Interviewer: The target is a phage head-tail connector protein from Virgibacillus: MEVTEVKNILNNQNIDEGYLSTAIPLFIDYANNYCNQSYEANELPGGVKVFVAKACEYNMQKVGLKSFRMGEVSYSYETDFPKTLKDYLKPYRRVGFN

The starting nanobody, numbered sequentially, is: QVQLVESGGGLVQPGGSLRLSCAASGSNFSLSAMGWYRQAPGKQRELVAHIGSRGNTEYADSVKGRFTISRDNAKNTVYLQMNSLKPEDTAVYYCNEYDIEKLGGRGTSIKIYGSWGQGTQVTVSS

Predicted structure:
Amino acid sequence: MEVTEVKNILNNQNIDEGYLSTAIPLFIDYANNYCNQSYEANELPGGVKVFVAKACEYNMQKVGLKSFRMGEVSYSYETDFPKTLKDYLKPYRRVGFN
Amino acid sequence: QVQLVESGGGLVQPGGSLRLSCAASGSNFSLSAMGWYRQAPGKQRELVAHIGSRGNTEYADSVKGRFTISRDNAKNTVYLQMNSLKPEDTAVYYCNEYDIEKLGGRGTSIKIYGSWGQGTQVTVSS
Repeated sequence: MEVTEVKNILNNQNIDEGYLSTAIPLFIDYANNYCNQSYEANELPGGVKVFVAKACEYNMQKVGLKSFRMGEVSYSYETDFPKTLKDYLKPYRRVGFN
Repeated sequence: QVQLVESGGGLVQPGGSLRLSCAASGSNFSLSAMGWYRQAPGKQRELVAHIGSRGNTEYADSVKGRFTISRDNAKNTVYLQMNSLKPEDTAVYYCNEYDIEKLGGRGTSIKIYGSWGQGTQVTVSS
């Protein structure tokens, strides 16, 4: 999955390419672990591509001062994506795999 | 606390080969994504190769077909086999680790770029 694909899916050409180069492979790996799959970066299903792009967009959001001051999560409960984002991966989850 | 120790760098002639190793400790290695990055003098650090916790790989175009990343989860070690080395491959090579369970959320592990080793120098020169 290329940096340009993420920018096109998000309709946002201003995203830092250095960030995307790091984030894209990591969120592919997240998706594979969530789905119990081994998709290669050049063979991602379209729905997984959408997840990766949206995960990059979500992850690059700044944690505002309000988020830090509301650090009731002990600054660790922002360690996973919201359900609505992970729902893009549900069709690709493999159940019962050995 | 994650610690990463790179080894296997050195001086090699063009067309030569090197094998870099990175031993990880203090991490849940089976749930870690591993990568090799490099930084040449005056340039930004760039991704060379990535291997996911499930073994999926990705390479920079400049090294595809010449470099191979692999991992040994029993030894908590990631490797970079570098063949057909060129002078432009000269750089400090850094091992990098990300805990996949900590990747989600906003502005967290990605901005820090995970855990890094101290680097190993690779010099390709006649």

Designer: Every structure and binding outcome here is computed, not measured.

Interviewer: The binder's Glu58, in CDR2, only grazes target Met1, Pro25 and Ala41. Does glutamate 58 to tyrosine make it stick better?

Designer: Yes, predicted binding improves, making this mutant the reference. The tyrosine hydrogen-bonds to target Met1's backbone and packs against Ile24, Pro25 and Ala41, a largely nonpolar patch that probably suits a ring better than a charge.

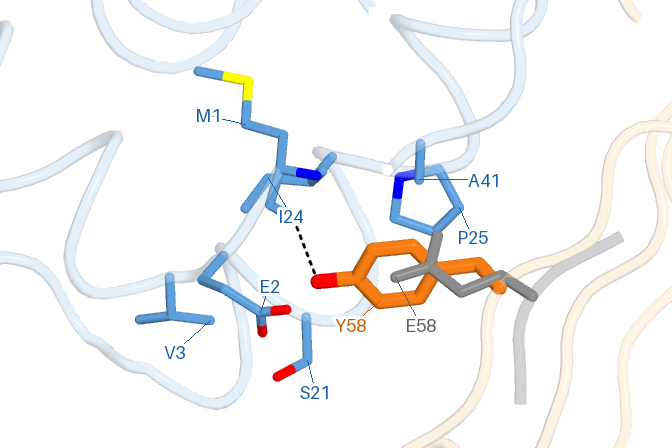
Glutamate 58 to tyrosine near target Met1, Ile24 and Pro25, with the old side chain gray, the new orange and the target blue. Each close-up shows one of several predicted models, with close polar atoms joined by dashes; only those that persist from model to model count as bonds in the text.

Interviewer: Gly107, in CDR3, makes backbone hydrogen bonds with target Asn59 and Gln61. Does glycine 107 to proline bring stronger binding?

Designer: No, predicted binding weakens. Both bonds disappear, and the proline rests against target Tyr75 instead. Its rigid ring and missing amide hydrogen probably prevent the backbone pairing.

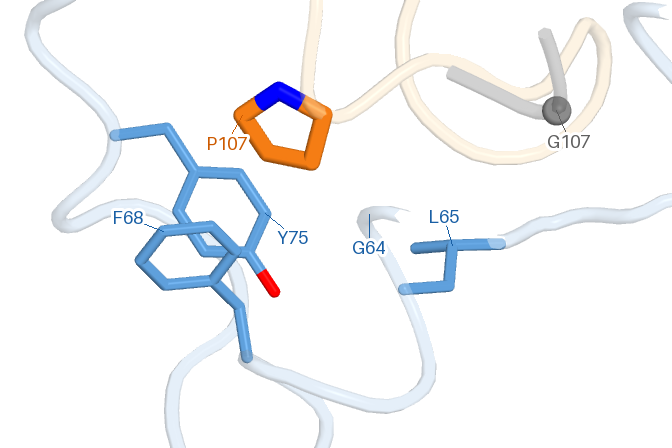
Glycine 107 to proline near target Tyr75, with the old binder laid onto the new pose.

Interviewer: What is the effect on affinity of glycine 107 to asparagine with glycine 52 to serine? Gly52, in CDR2, just brushes target Asp29.

Designer: Negative, as modelled. Asn107 keeps the backbone bonds and Ser52 packs against target Asp29, but binder Thr57 loses its bond to target Glu40. Either site may lack room; I can't separate them.

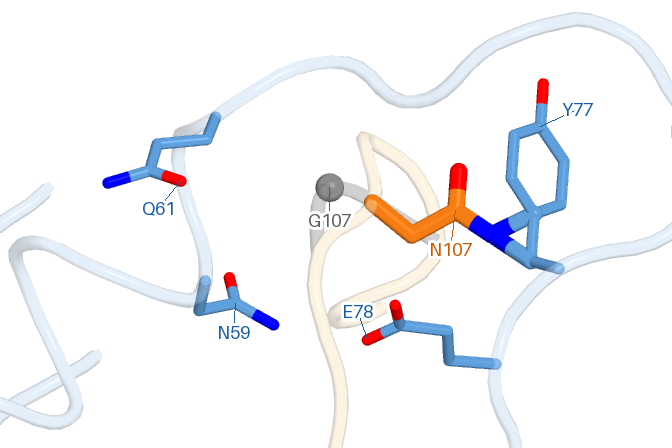
Glycine 107 to asparagine near target Asn59 and Gln61.

Interviewer: Binder Arg106 lies against target Tyr58 and Gln61, and holds Glu78 by a salt bridge and a backbone hydrogen bond. Is arginine 106 to leucine worth synthesizing?

Designer: No, it is predicted to bind worse. Leucine only skims target Asn59, Val63 and Glu78. Losing the charge pair probably loosens the loop.

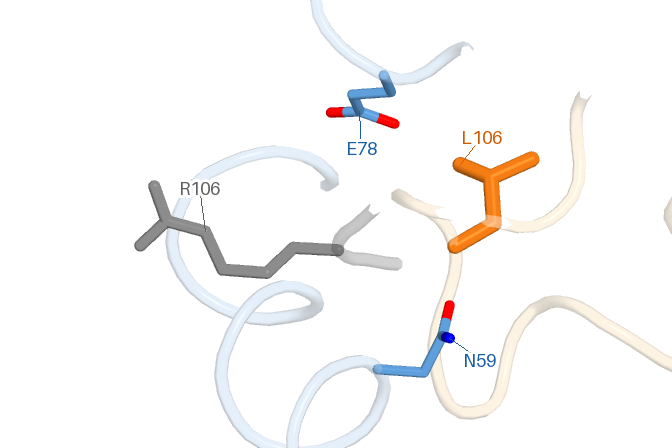
Arginine 106 to leucine near target Asn59 and Glu78, with the old binder laid onto the new pose.

Interviewer: Binder Ile100 contacts target Asp29 and Asn33, Gly52 brushes Asp29, and Ser109 has no steady partner. Do glycine 52 to lysine, isoleucine 100 to phenylalanine and serine 109 to proline improve binding?

Designer: No, predicted binding is far worse. No reliable pose emerges, so contacts can't identify the cause.

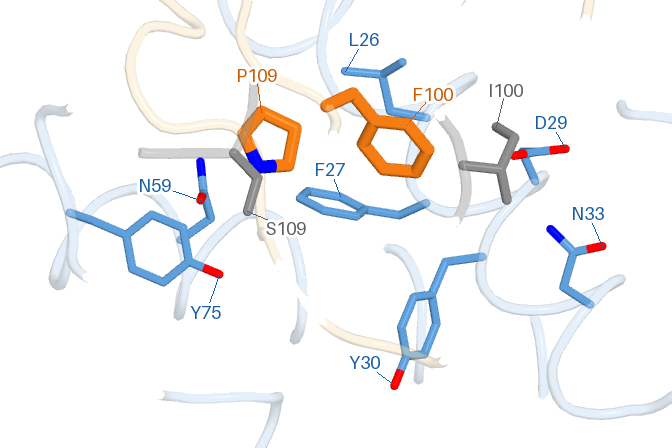
Serine 109 to proline and isoleucine 100 to phenylalanine, with target Asp29, Asn33 and Asn59.

Interviewer: Arg54, in CDR2, lies along target Asn32 and Asn36, hydrogen-bonding to Asn36 and Gln37's backbone, near the like-charged Arg94. Does arginine 54 to lysine strengthen binding?

Designer: No, predicted binding roughly matches the reference, which stays. Lysine keeps only the Asn36 bond, perhaps the one that matters most.

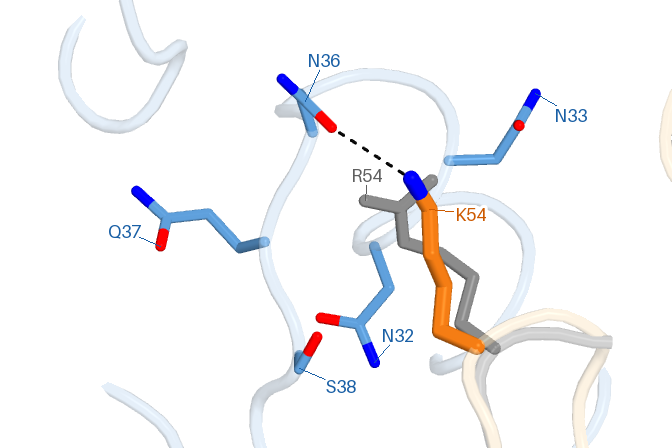
Arginine 54 to lysine near target Asn32, Asn36 and Gln37.

Interviewer: Binder His50 rests on target Pro25. How does histidine 50 to tyrosine, with arginine 54 to histidine, affect affinity?

Designer: The predicted effect is strongly negative. The complex has no dependable pose. Tyrosine may crowd the site, or histidine fall short of target Asn36.

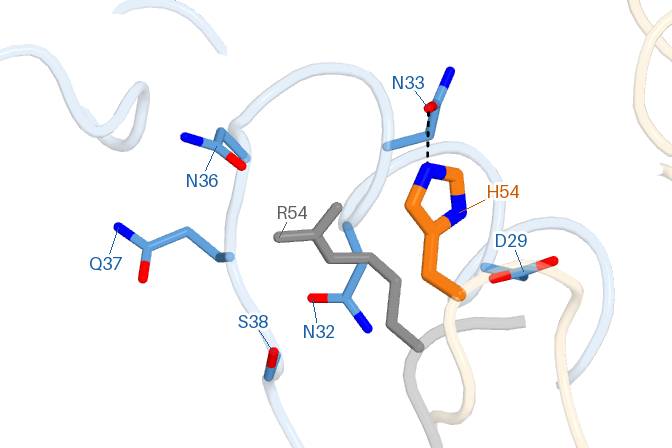
Arginine 54 to histidine near target Asn32 and Asn36.

Interviewer: In CDR3, Tyr98 contacts target Leu26, and Gly105's backbone bonds to Asn59. Is tyrosine 98 to leucine with glycine 105 to serine worth making?

Designer: No, it is expected to bind far worse. The binder's placement is too uncertain to blame either mutation.

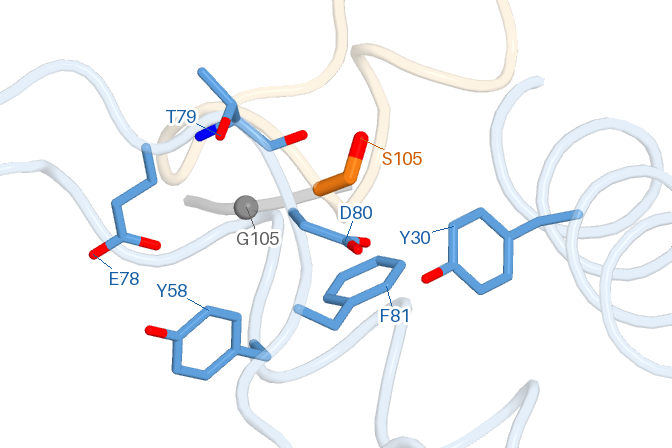
Glycine 105 to serine near target Glu78 and Asp80, with the mutant laid onto the earlier pose.

Interviewer: Returning to the binder residue that bonds to target Asn36 and Gln37, does arginine 54 to serine help?

Designer: No, it makes predicted binding worse. Serine merely grazes target Asp29, Asn32 and Ser38, apparently too short to reach Asn36 as lysine does.

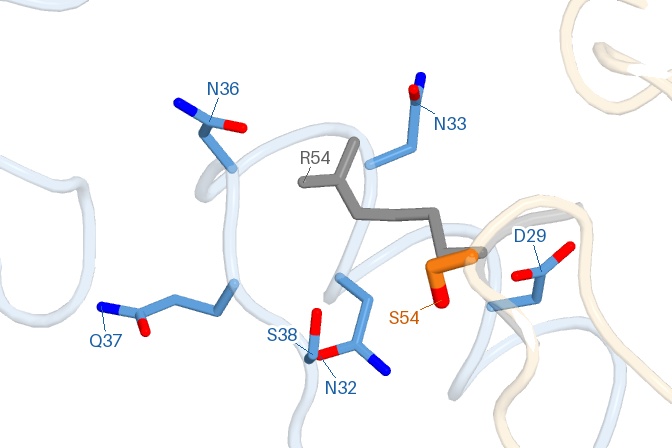
Arginine 54 to serine near target Asn32 and Asn36.

Interviewer: Binder Asn56 lightly touches target Ile28, Asp29, Asn32, Tyr39 and Glu40, while Tyr98 sits on Leu26. Do asparagine 56 to serine and tyrosine 98 to tryptophan bring stronger binding?

Designer: Yes, stronger binding is predicted, and both enter the reference. Ser56 hydrogen-bonds to target Asn32 and Tyr39's backbone, while Trp98 covers Thr22 as well as Leu26. A compact hydroxyl may fit the polar site and a broader ring the helix surface, though their shares are unknown.

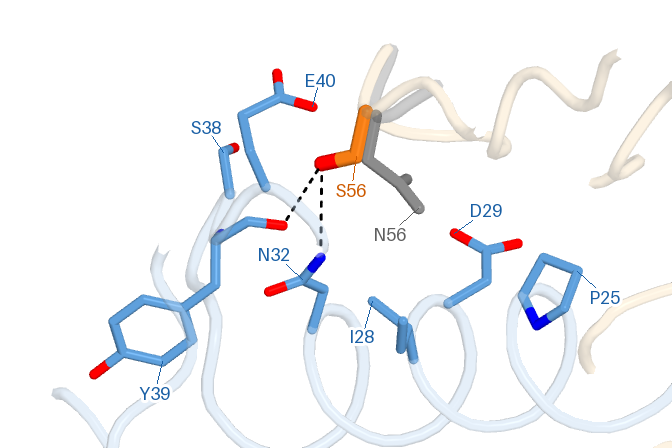
Asparagine 56 to serine near target Asn32, Tyr39 and Glu40.

Interviewer: Binder Arg54 now packs along target Asn32, Asn33, Asn36 and Gln37, with both hydrogen bonds intact. What is the effect of arginine 54 to tyrosine?

Designer: Strongly negative, by prediction. Tyrosine only packs against target Asn33. This polar stretch seems to need a long, flexible hydrogen-bond donor.

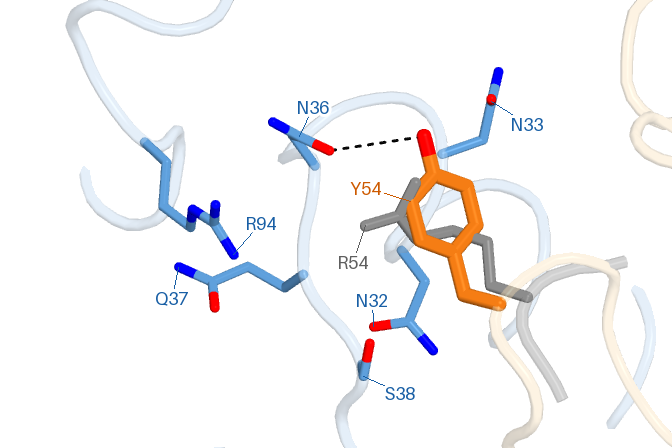
Arginine 54 to tyrosine near target Asn33, Asn36 and Gln37.

Interviewer: Is glycine 52 to lysine worth making alone, given the binder's slight contact there with target Asp29?

Designer: No, predicted binding is far worse. No credible pose forms, suggesting too little room despite the opposite charges. This mutation could account for the earlier triple mutant's result.

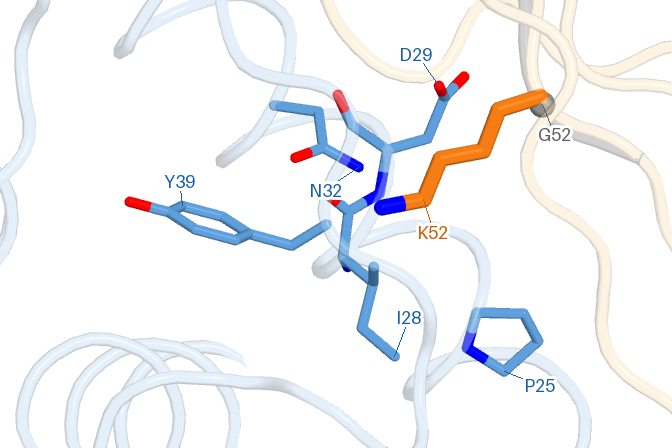
Glycine 52 to lysine near target Asp29, with the mutant laid onto the earlier pose.

Interviewer: Binder Ser53 hydrogen-bonds to target Asp29 and Asn33, Tyr58 covers the Pro25 patch, and Gly104 brushes Phe27, Asn59, Asp80 and Phe81. Do serine 53 to arginine, tyrosine 58 to aspartate and glycine 104 to alanine improve binding?

Designer: No, predicted binding is much worse. Arg53 gains a salt bridge to target Asp29 but loses the Asn33 bond. Ala104 packs against target Tyr30 and Phe81 and pairs with Asp80's backbone. Asp58 retains only target Ala41, and that lost packing may outweigh the gains.

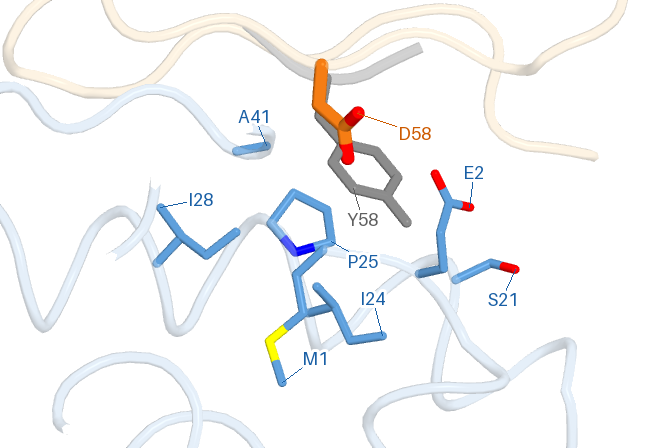
Tyrosine 58 to aspartate near target Ile24, Pro25 and Ala41.

Interviewer: Binder Arg106 holds target Glu78 and now also hydrogen-bonds to target Tyr58. Does arginine 106 to lysine strengthen binding?

Designer: No, modelled binding weakens. Lysine still lies against target Tyr58, Gln61 and Glu78, but the salt bridge and hydrogen bonds vanish. Arginine's forked tip seems to matter beyond its charge.

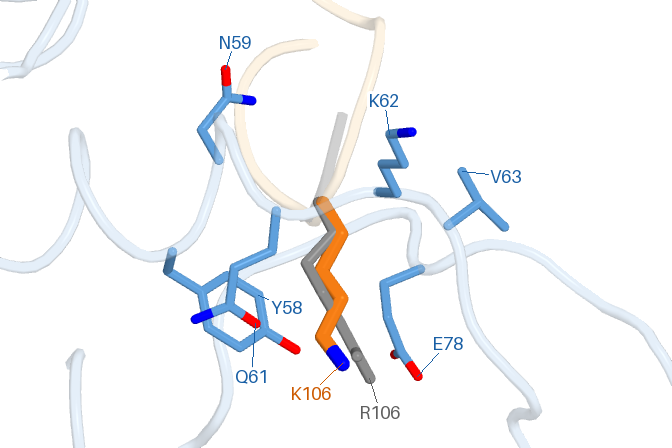
Arginine 106 to lysine near target Tyr58, Gln61 and Glu78.

Interviewer: Binder Trp98 covers target Thr22 and Leu26, and Leu103 also meets Leu26. What is the effect of tryptophan 98 to asparagine with leucine 103 to tryptophan?

Designer: Negative, in the prediction. Both still touch target Leu26, but position 98 loses Thr22, as does binder Tyr37. The new ring at 103 finds no extra partner, so it probably can't compensate.

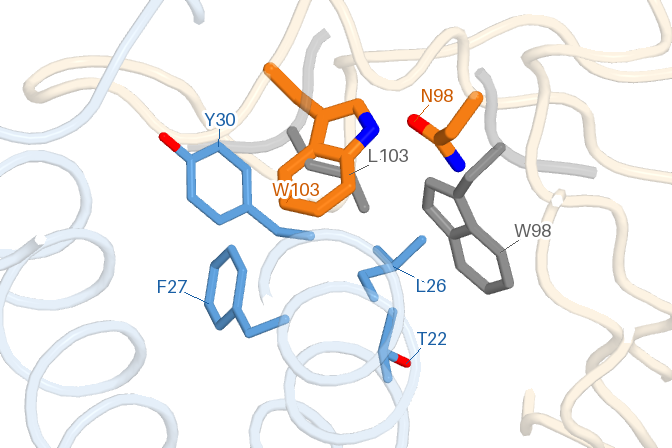
Tryptophan 98 to asparagine and leucine 103 to tryptophan near target Thr22 and Leu26.

Interviewer: Ala33, in CDR1, grazes target Leu26 and Asp29. In CDR3, Glu101 has no steady contact, and Ile110 packs against target Ala23, Leu26, Phe27 and Asn59. Is a mutant with alanine 33 to serine, glutamate 101 to arginine and isoleucine 110 to phenylalanine worth synthesizing?

Designer: Yes, likely: predicted binding improves, and all three join the reference. Ser33 hydrogen-bonds to target Asp29, and Phe110 extends the packing to Tyr19 and Thr22, plausibly filling that hydrophobic surface better. Arg101 finds no stable partner. None can be credited alone.

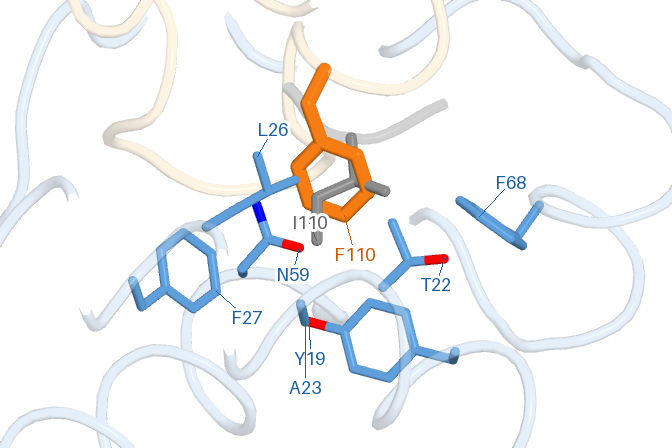
Isoleucine 110 to phenylalanine near target Tyr19, Leu26 and Phe27.

Interviewer: Binder Ser56 bonds to target Asn32 and Tyr39, Gly105 to Asn59, and Arg106 to Tyr58 and Glu78. Do serine 56 to lysine, glycine 105 to isoleucine and arginine 106 to serine help?

Designer: No, computed binding is far worse. Lys56 forms a salt bridge with target Glu40, while Ile105 meets Thr79 and Ser106 meets Lys62. These apparently can't replace the bonds you named, which all disappear.

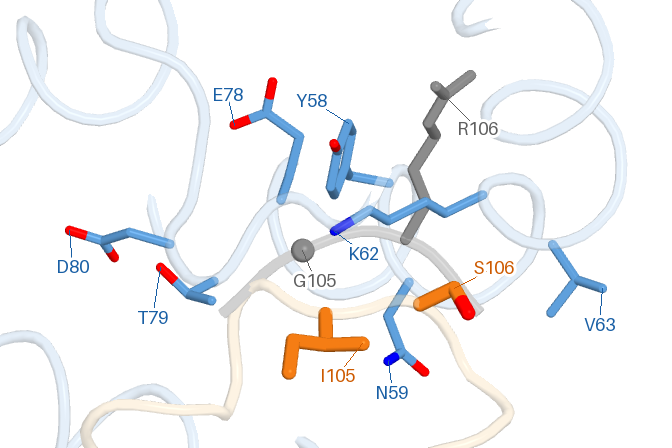
Glycine 105 to isoleucine and arginine 106 to serine near target Lys62, Glu78 and Thr79.

Interviewer: Ser30, in CDR1, has no steady target contact. Does serine 30 to arginine strengthen binding?

Designer: No, predicted binding is about equal, so the reference stays. Arginine finds no partner either, probably lying outside the interface.

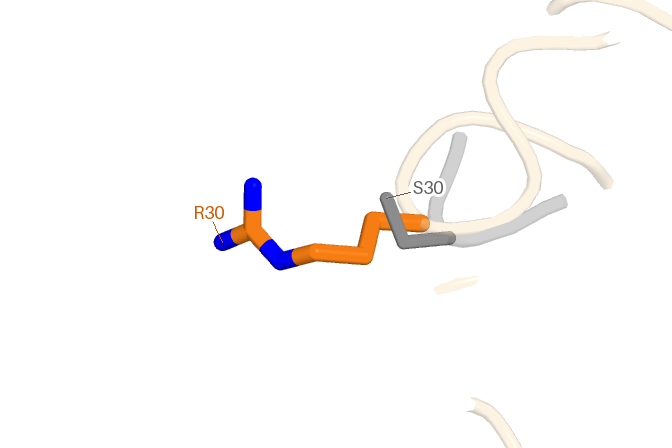
Serine 30 to arginine, with no target residue close enough to draw.

Interviewer: Binder Ser53 bonds to target Asp29 and Asn33, Tyr58 covers the Pro25 patch, and Ile112 lacks a steady contact. What is the effect of serine 53 to lysine, tyrosine 58 to serine and isoleucine 112 to valine?

Designer: Strongly negative, as computed. Lys53 loses a side-chain bond to target Asp29, Ser58 only skims Pro25 and Ala41, and Val112 stays uninvolved. Losing the ring is a likely contributor, though it isn't isolated here.

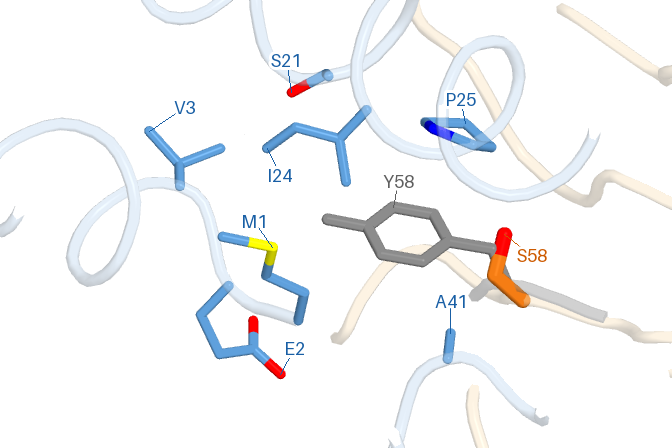
Tyrosine 58 to serine near target Met1, Pro25 and Ala41.

Interviewer: Which design comes out best?

Designer: The reference carrying Ser33, Ser56, Tyr58, Trp98, Arg101 and Phe110, predicted to bind far better than the start: QVQLVESGGGLVQPGGSLRLSCAASGSNFSLSSMGWYRQAPGKQRELVAHIGSRGSTYYADSVKGRFTISRDNAKNTVYLQMNSLKPEDTAVYYCNEWDIRKLGGRGTSFKIYGSWGQGTQVTVSS

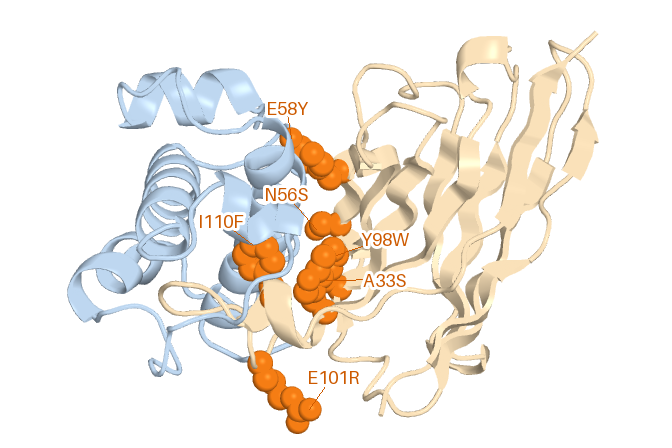
The final complex, with the target pale blue, the binder pale orange and the changed side chains as orange spheres.

Interviewer: What does this target want from a binder?

Designer: The predictions favor aromatic rings on its nonpolar surfaces: binder Tyr58 over target Ile24 and Pro25, and Trp98 and Phe110 around target Thr22 and Leu26. They favor serines at binder 33, 53 and 56, bonding to target Asp29, Asn33 and Asn32. The support for 33, 53, 56, 98 and 110 comes only from combined mutations.

Binder 54 prefers arginine or lysine to reach target Asn36, while 106 prefers arginine specifically, for target Glu78. Keep the glycines at binder 52, 105 and 107, where the backbone comes close to the target. Avoid lysine at 52, proline at 107, shrinking the aromatics, and trading established hydrogen bonds for a new salt bridge.